The surface of cytochrome c oxidase assembly factor 5 (from a Chytridiomycetes fungus) that the binder covered was partly greasy and partly charged. Leucine, valine and phenylalanine side chains formed a hydrophobic patch, and beside it lay a stretch rich in lysine and arginine with a few acidic residues. Everything below, structures and outcomes alike, was computed; no binding was measured in an assay.

Target sequence, possibly one domain of the protein: MPSCKKLFDDLVVCLSASDCVLVEKNRVKECLDKKHDESVPKECRLLQESYFACKRSVVDPRRRFRGPLGGRPEDSNSNDDNQ

Starting design, a 92-residue minibinder: PSPEEREIRRLRRIIRMLLRELRRLARILRRIAKRDPSEEKMARRVERMLRIYRRRLKRAKTPEELEALIDDVLRLVNYVEVYIAVYKKNNQ

Co-folded model of the target and the binder:
């Protein structure tokens, strides 16, 4: 989790400073749901998706390595023919 | 064991780790709800989803089903992590 911690911390700060939280204190559920996009800055939503993408890579890093690295050694990797 | 069987075992292991994390977060929410009744609905929701995800894990047979489950469980884990962090910041 070390590499994703910055994104998490930034997301928490972003949401905590939003009008959604400051005006509607203790309604974090509403701020996390997309129905409150008017009071939650777009950068918070971008951080939310960046955090998910980061965590997804951490929990399953082999998916990234299987694609480009794993297929390179096979000379008959005729992948170049169709791609 | 075949490469696909190894992949299925690996994906199940990831999901079990995520479910352990979700269970830990559910316990935190339950402790919060004991002191703050307005948080009872969130605690119950997470406890219910944990049961649903365990059932999906038992029934899932394909890598596609398991990867979808990873995404769903991870979405909820992230949601609850942020929920708790903002809650605590508001109630320091």
């Amino acid at each position: 989790m070390p590499s994703c911690k910055k994104l998490f911390d930034d997301l928490v700060v972003c949401l905590s400073a939003s009008d959604c939280v400051l005006v509607e204190k203790n309604r974090v559920k509403e701020c996390l749901d997309k129905k409150h996009d008017e009071s939650v800055p777009k950068e918070c939503r971008l951080l939310q998706e960046s955090y998910f993408a980061c965590k997804r890579s951490v929990v399953d890093p082999r998916r990234r390595f299987r694609g480009p690295l794993g297929g390179r050694p096979e000379d008959s990797n005729s992948n170049d023919d169709n791609q | 064991p075949s490469p696909e069987e190894r992949e299925i075992r690996r994906l199940r292991r990831i999901i079990r780790m995520l479910l352990r994390e979700l269970r830990r977060l559910a316990r935190i929410l339950r402790r919060i709800a004991k002191r703050d009744p307005s948080e009872e609905k969130m605690a119950r929701r997470v406890e219910r989803m944990l049961r649903i995800y365990r059932r999906r894990l038992k029934r899932a047979k394909t890598p596609e089903e398991l990867e979808a489950l990873i995404d769903d469980v991870l979405r909820l884990v992230n949601y609850v992590e942020v929920y708790i962090a903002v809650y605590k910041k508001n109630n320091q």

In the starting model, the binder's third helix supplied most of the interface. Its V82, A85 and V86 lay against target F8, L11, V12, V28 and L32. Further along the same helix, E67, D71, R75 and E81 formed salt bridges with target R63, R56, E49 and K55, while I70 and L74 rested on the residues between them. From the first helix, R10 paired with target D60. This design was the first reference.

The first mutation was V86I, in the third helix. It scored far below the reference, which was kept. V86 had sat against target V12 and V28, whereas the isoleucine variant gave no reliable model of the complex. Both side chains are hydrophobic, so the contacts do not explain the drop.

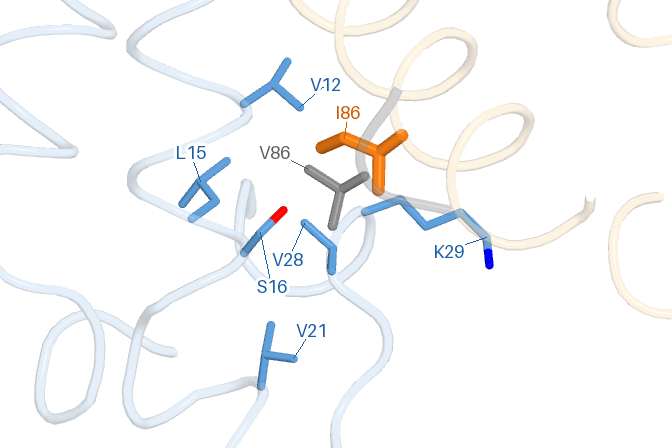
V86I near target V12 and V28, with the old side chain in gray, the new one in orange and target residues in blue. In every panel, a dashed line is a polar contact in that particular model; the text goes by what most predictions agree on, which may be fewer bonds.

The next design combined R75K and A85N, both in the third helix. Its predicted affinity decreased sharply, and the reference stayed in place. R75 had bridged to target E49 and lain on F52; K75 kept only a faint contact with F52. N85 still met target F8 but lost V12, where a polar amide is probably a poor match for valine. The two effects could not be separated.

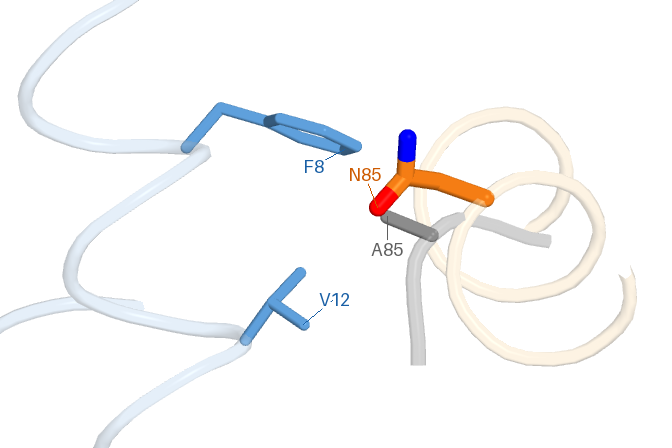
A85N beside target F8 and V12.

D71E and Y87P were then introduced together. The pair scored far below the reference and was not carried forward. D71 had formed a salt bridge with target R56 and packed against F52, while Y87 had only grazed V28. No trustworthy pose emerged for the variant. Proline tends to disrupt helices, which may have contributed, but D71E was not tested alone.

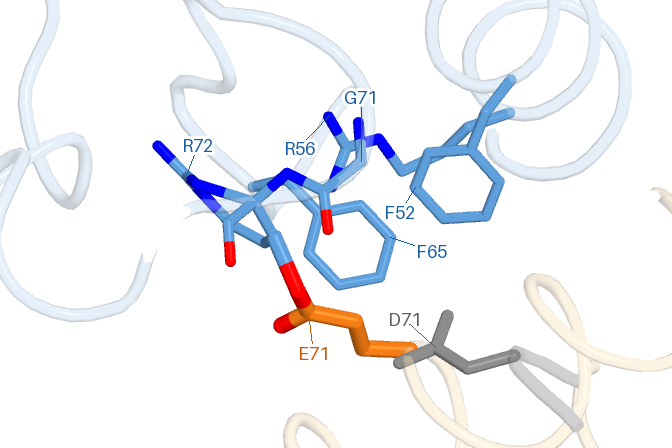
D71E near target F52 and R56.

The following design carried R10E in the first helix and V82L in the third. Predicted affinity again fell by a large margin, leaving the reference unchanged. R10 had paired with target D60, and V82 had filled space against F8, L11 and L32; the new complex could not be placed with confidence. Glutamate would set a negative charge near the negative D60, a likely handicap, though the share due to V82L is unknown.

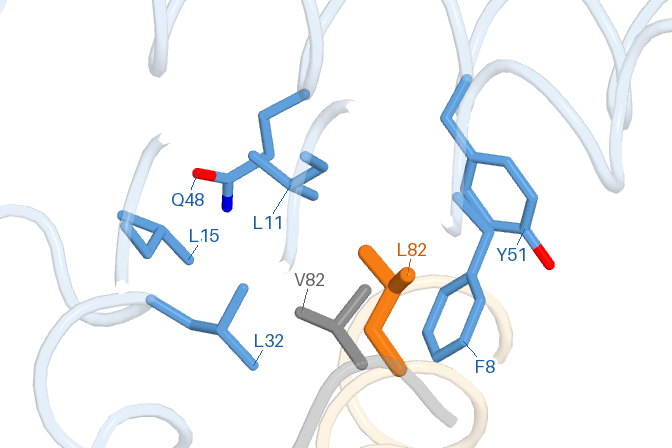
V82L among target F8, L11 and L32.

Y87H was tested by itself. It scored below the reference, which was retained. The tyrosine had made slight contact with target V28, while the histidine formed a hydrogen bond to K29. Elsewhere, binder Y79 lost its hydrogen bond to the K29 backbone, Y83 lost V28 and A85 lost V12. The new polar contact probably did not make up for these losses.

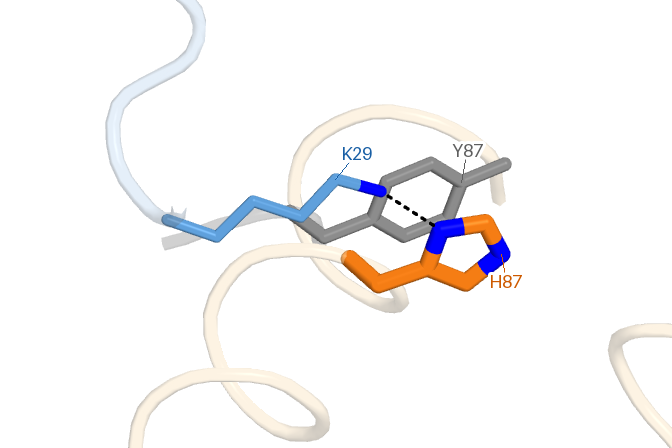
Y87H beside target K29.

N78F, another single mutation in the third helix, scored far below the reference and was set aside. N78 had rested on target Y51; F78 reached L11, L32 and Q48 as well. Yet binder R75 came away from F52, and Y79 lost both its packing and its hydrogen bond at K29. The bulkier ring may have disturbed its neighbors, so more contact at one position did not mean a better predicted interface.

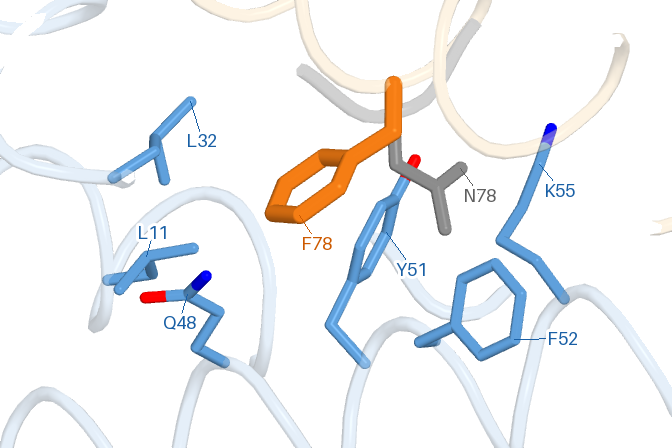
N78F near target L11, L32, Q48 and Y51.

E67W and A85L came next, as a pair. The design scored far below the reference, which did not change. E67 had bridged to target R63, with D60 also close by, and A85 had touched F8 and V12. The model gave no dependable position for either replacement. Tryptophan has no charge to offer an arginine, a plausible cost, but the contribution of A85L remained unresolved.

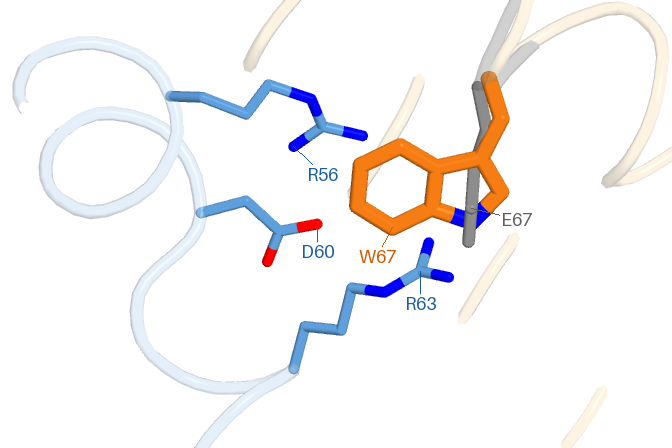
E67W near target R56, D60 and R63, with the variant laid onto the earlier design's pose.

The next design joined K41E in the second helix with V86L in the third. Its predicted affinity increased, and both mutations entered the new reference. K41 had made no steady contact, and E41 only brushed target K29. L86 kept V12 and V28 and added L15, S16 and L32, although Y79 no longer packed on K29. The wider hydrophobic contact of leucine is a reasonable explanation, but the pair was not separated.

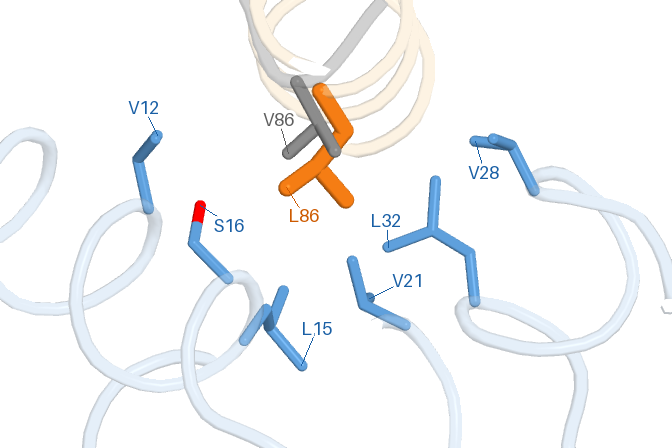
V86L against target V12, L15, V28 and L32.

On this reference, P63Q was combined with R75K. The design scored below it and was not adopted. P63 had made no steady contact, and Q63 met target R63 only lightly. K75 still lay on F52 but lost the salt bridge to E49. Binder E67 also lost its bridge to R56, and D71 its packing on F52. Weaker charge pairing probably contributed, without showing which mutation mattered more.

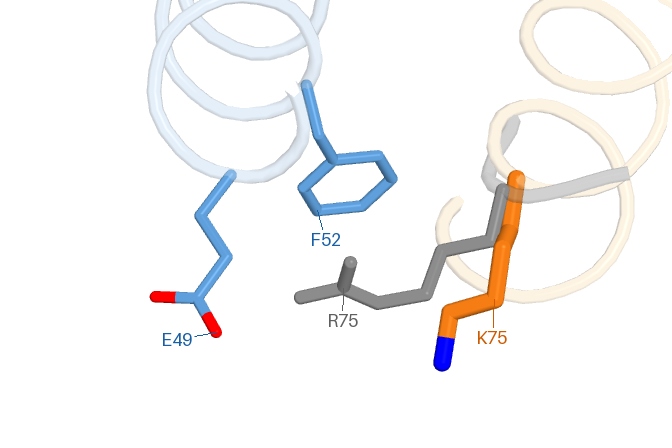
R75K beside target E49 and F52.

E81R and K89R were next, both in the third helix. Predicted affinity decreased by a large margin, and the reference held. E81 had bridged to target K55, hydrogen-bonded to Y51 and packed on F8, while K89 had rested on S16. The variant had no well-defined pose. Arginine at 81 would bring a positive charge toward the positive K55, probably unfavorably; K89R conserved its charge, and its effect is unknown.

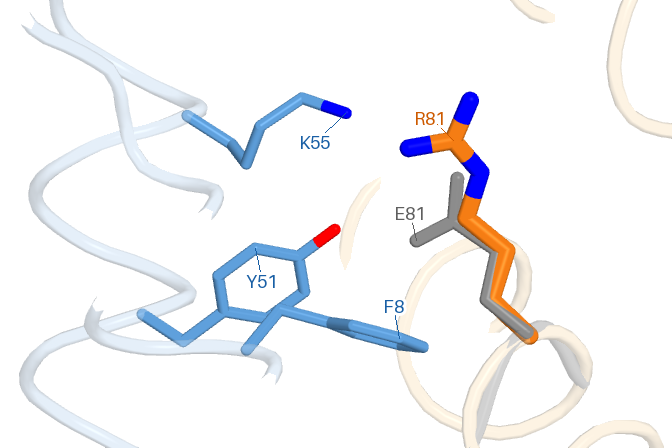
E81R near target F8, Y51 and K55, with the variant laid onto the earlier design's pose.

Another design paired E64N with E81Y. It scored far below the reference, which was kept. E64 had made no steady contact with the target, whereas E81 had held its bridge to K55 and its hydrogen bond to Y51. The changed complex was not modelled reliably. Tyrosine cannot supply the negative charge that faced K55, which may have mattered, though E64N cannot be excluded.

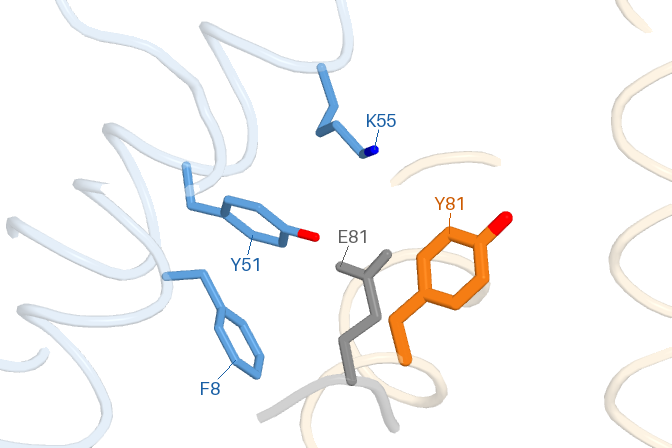
E81Y near target F8, Y51 and K55.

N90D, near the end of the third helix, was tested alone. It scored far below the reference and was not carried forward. N90 had grazed target V28, and D90 lightly touched R27, V28 and K29. Binder L74 gained V59, N78 gained K55 and L86 gained K29, while Y79 lost a hydrogen bond to D33, E81 lost F8 and L86 lost L15. A negative charge near R27 and K29 should be favorable, so the contacts do not explain this result.

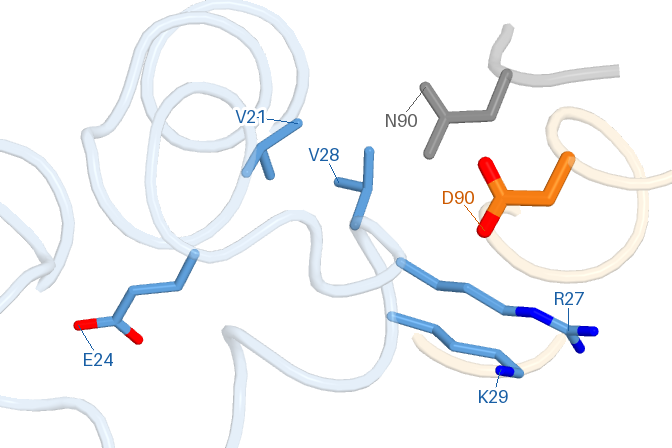
N90D near target R27, V28 and K29.

M49K in the second helix was then combined with A85H in the third. Predicted affinity increased, and the pair joined the reference. Neither M49 nor K49 made steady contact, while H85 met target F8 and V12 as A85 had. The shifts elsewhere matched those just described for N90D, so they cannot by themselves account for the gain. The aromatic ring of histidine may suit F8 better than alanine's small methyl group, but the pair leaves this open.

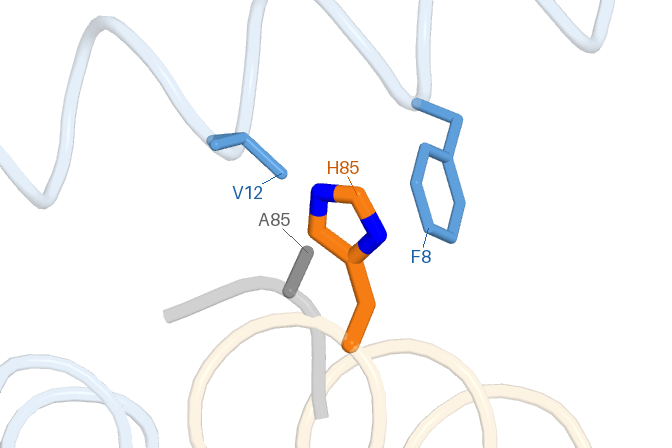
A85H beside target F8 and V12.

I70A was a single mutation in the third helix. It scored far below the reference, which remained in place. I70 had packed on target R56, and A70 made no steady contact. Binder E67 also lost its salt bridge with R56, and L74 lost V59. Alanine's smaller side chain probably left this part of the interface poorly filled.

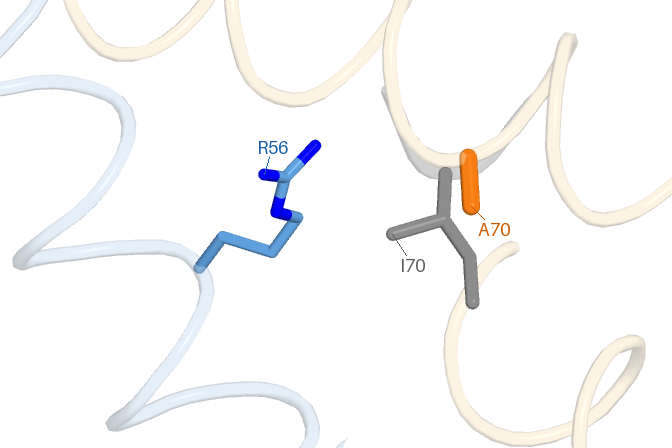
I70A near target R56.

The next pair was N78D and L86V. Predicted affinity fell steeply, and neither mutation was kept. D78 still packed on target Y51 and gained a salt bridge with K55. V86, however, held only V28, where L86 had also covered V12, K29 and L32. The lost hydrophobic contact probably outweighed the added charge pair, although the two mutations were not tested apart.

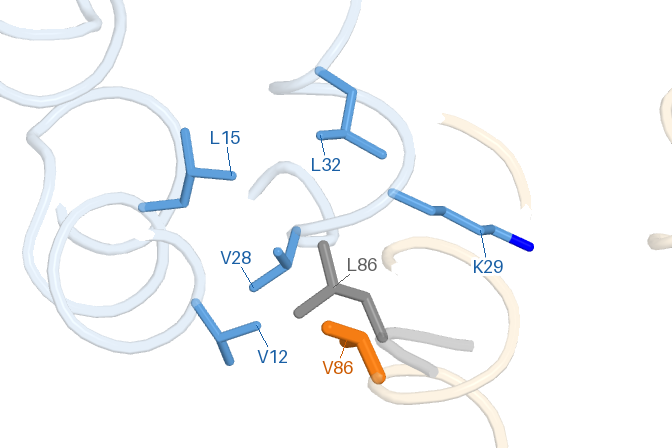
L86V among target V12, V28, K29 and L32.

R10Y in the first helix was joined with S38D in the second. The design scored about level with the reference, which was left as it was. Y10 exchanged the salt bridge with target D60 for a hydrogen bond and still packed on R62; D38, like S38, only skimmed R27. Binder E7 gained a salt bridge with R62, and I14 gained V59. Tyrosine's polar, aromatic side chain may have roughly replaced what arginine provided.

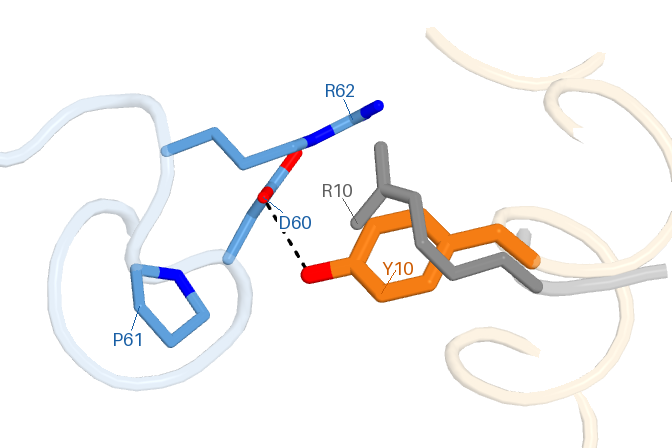
R10Y near target D60 and R62.

L74I and N90V were then combined. The design scored below the reference and was not adopted. I74 touched the same target residues as L74 (F52, K55, R56 and V59), while V90 lost the light contact with R27. Binder L86 also lost L32. Valine cannot offer the polar group that asparagine had near R27, a possible factor, but the contacts do not settle the cause.

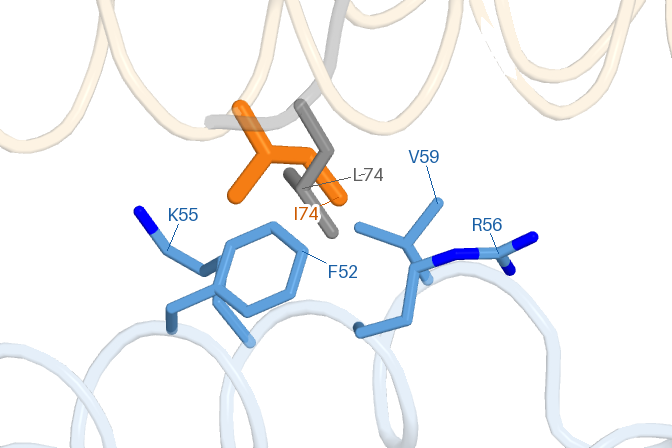
L74I against target F52, K55, R56 and V59.

N90D was also modelled on the reference that now carried K49 and H85. Here it scored above the reference and was retained. N90 had lightly touched target R27; D90 reached R27, V28 and K29, still lightly. Its negative charge probably suits the two basic residues. The same mutation had scored far lower with M49 and A85 in place, and its similar contacts there do not show why the background mattered.

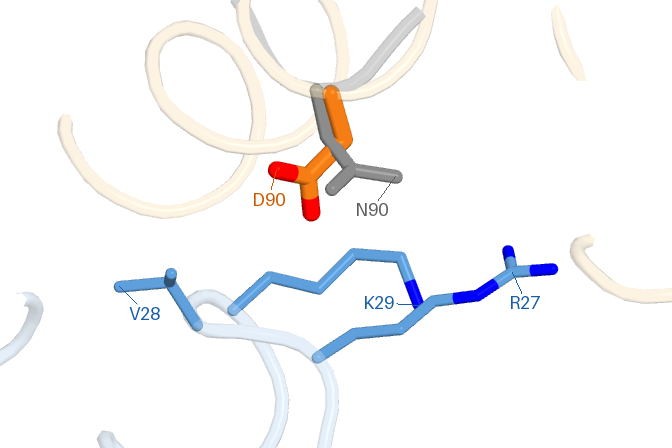
N90D near target R27, V28 and K29, with the old binder laid onto the new pose.

The best design overall was therefore this last one, carrying K41E, M49K, A85H, V86L and N90D. It scored far above the starting design, and its predicted interface was modelled with confidence.

Final design: PSPEEREIRRLRRIIRMLLRELRRLARILRRIAKRDPSEEEMARRVERKLRIYRRRLKRAKTPEELEALIDDVLRLVNYVEVYIHLYKKDNQ

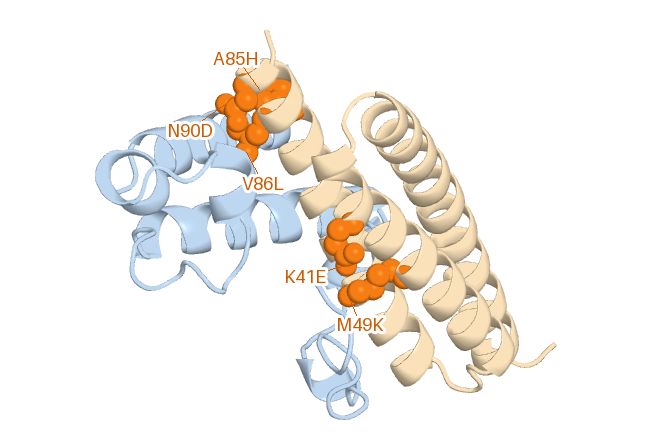
The whole final complex, with the target in pale blue, the binder in pale orange and the side chains that differ from the start as orange spheres.

Taken together, the predictions favored a third helix that pairs greasy side chains with the target's hydrophobic patch and acidic ones with its basic stretch. At position 86, leucine was favored against target V12, V28 and L32; isoleucine failed alone, and valine scored lower in a pair, so shape appears to matter as well as greasiness. I70 should keep its bulk beside R56. V82 and L74 are best left alone, since their replacements appeared only in losing pairs.

Acidic side chains at 67, 71 and 81 suited target R56, R63 and K55. Every design that changed one of them scored far lower, though always with a second mutation present. Arginine at 75 was favored for its bridge to E49, as both pairs containing lysine there scored lower. Position 10 tolerated either arginine or tyrosine near D60, while glutamate appeared only in a design that fared much worse.

Histidine at 85 was favored beside F8 and V12, with the caveat that it arrived together with M49K. Aspartate at 90 suited R27 and K29 only in that later background, so it is best tested in context. The predictions advise against a bulky ring at 78, against histidine at 87, and against judging a mutation by its new contacts without checking what its neighbors lose.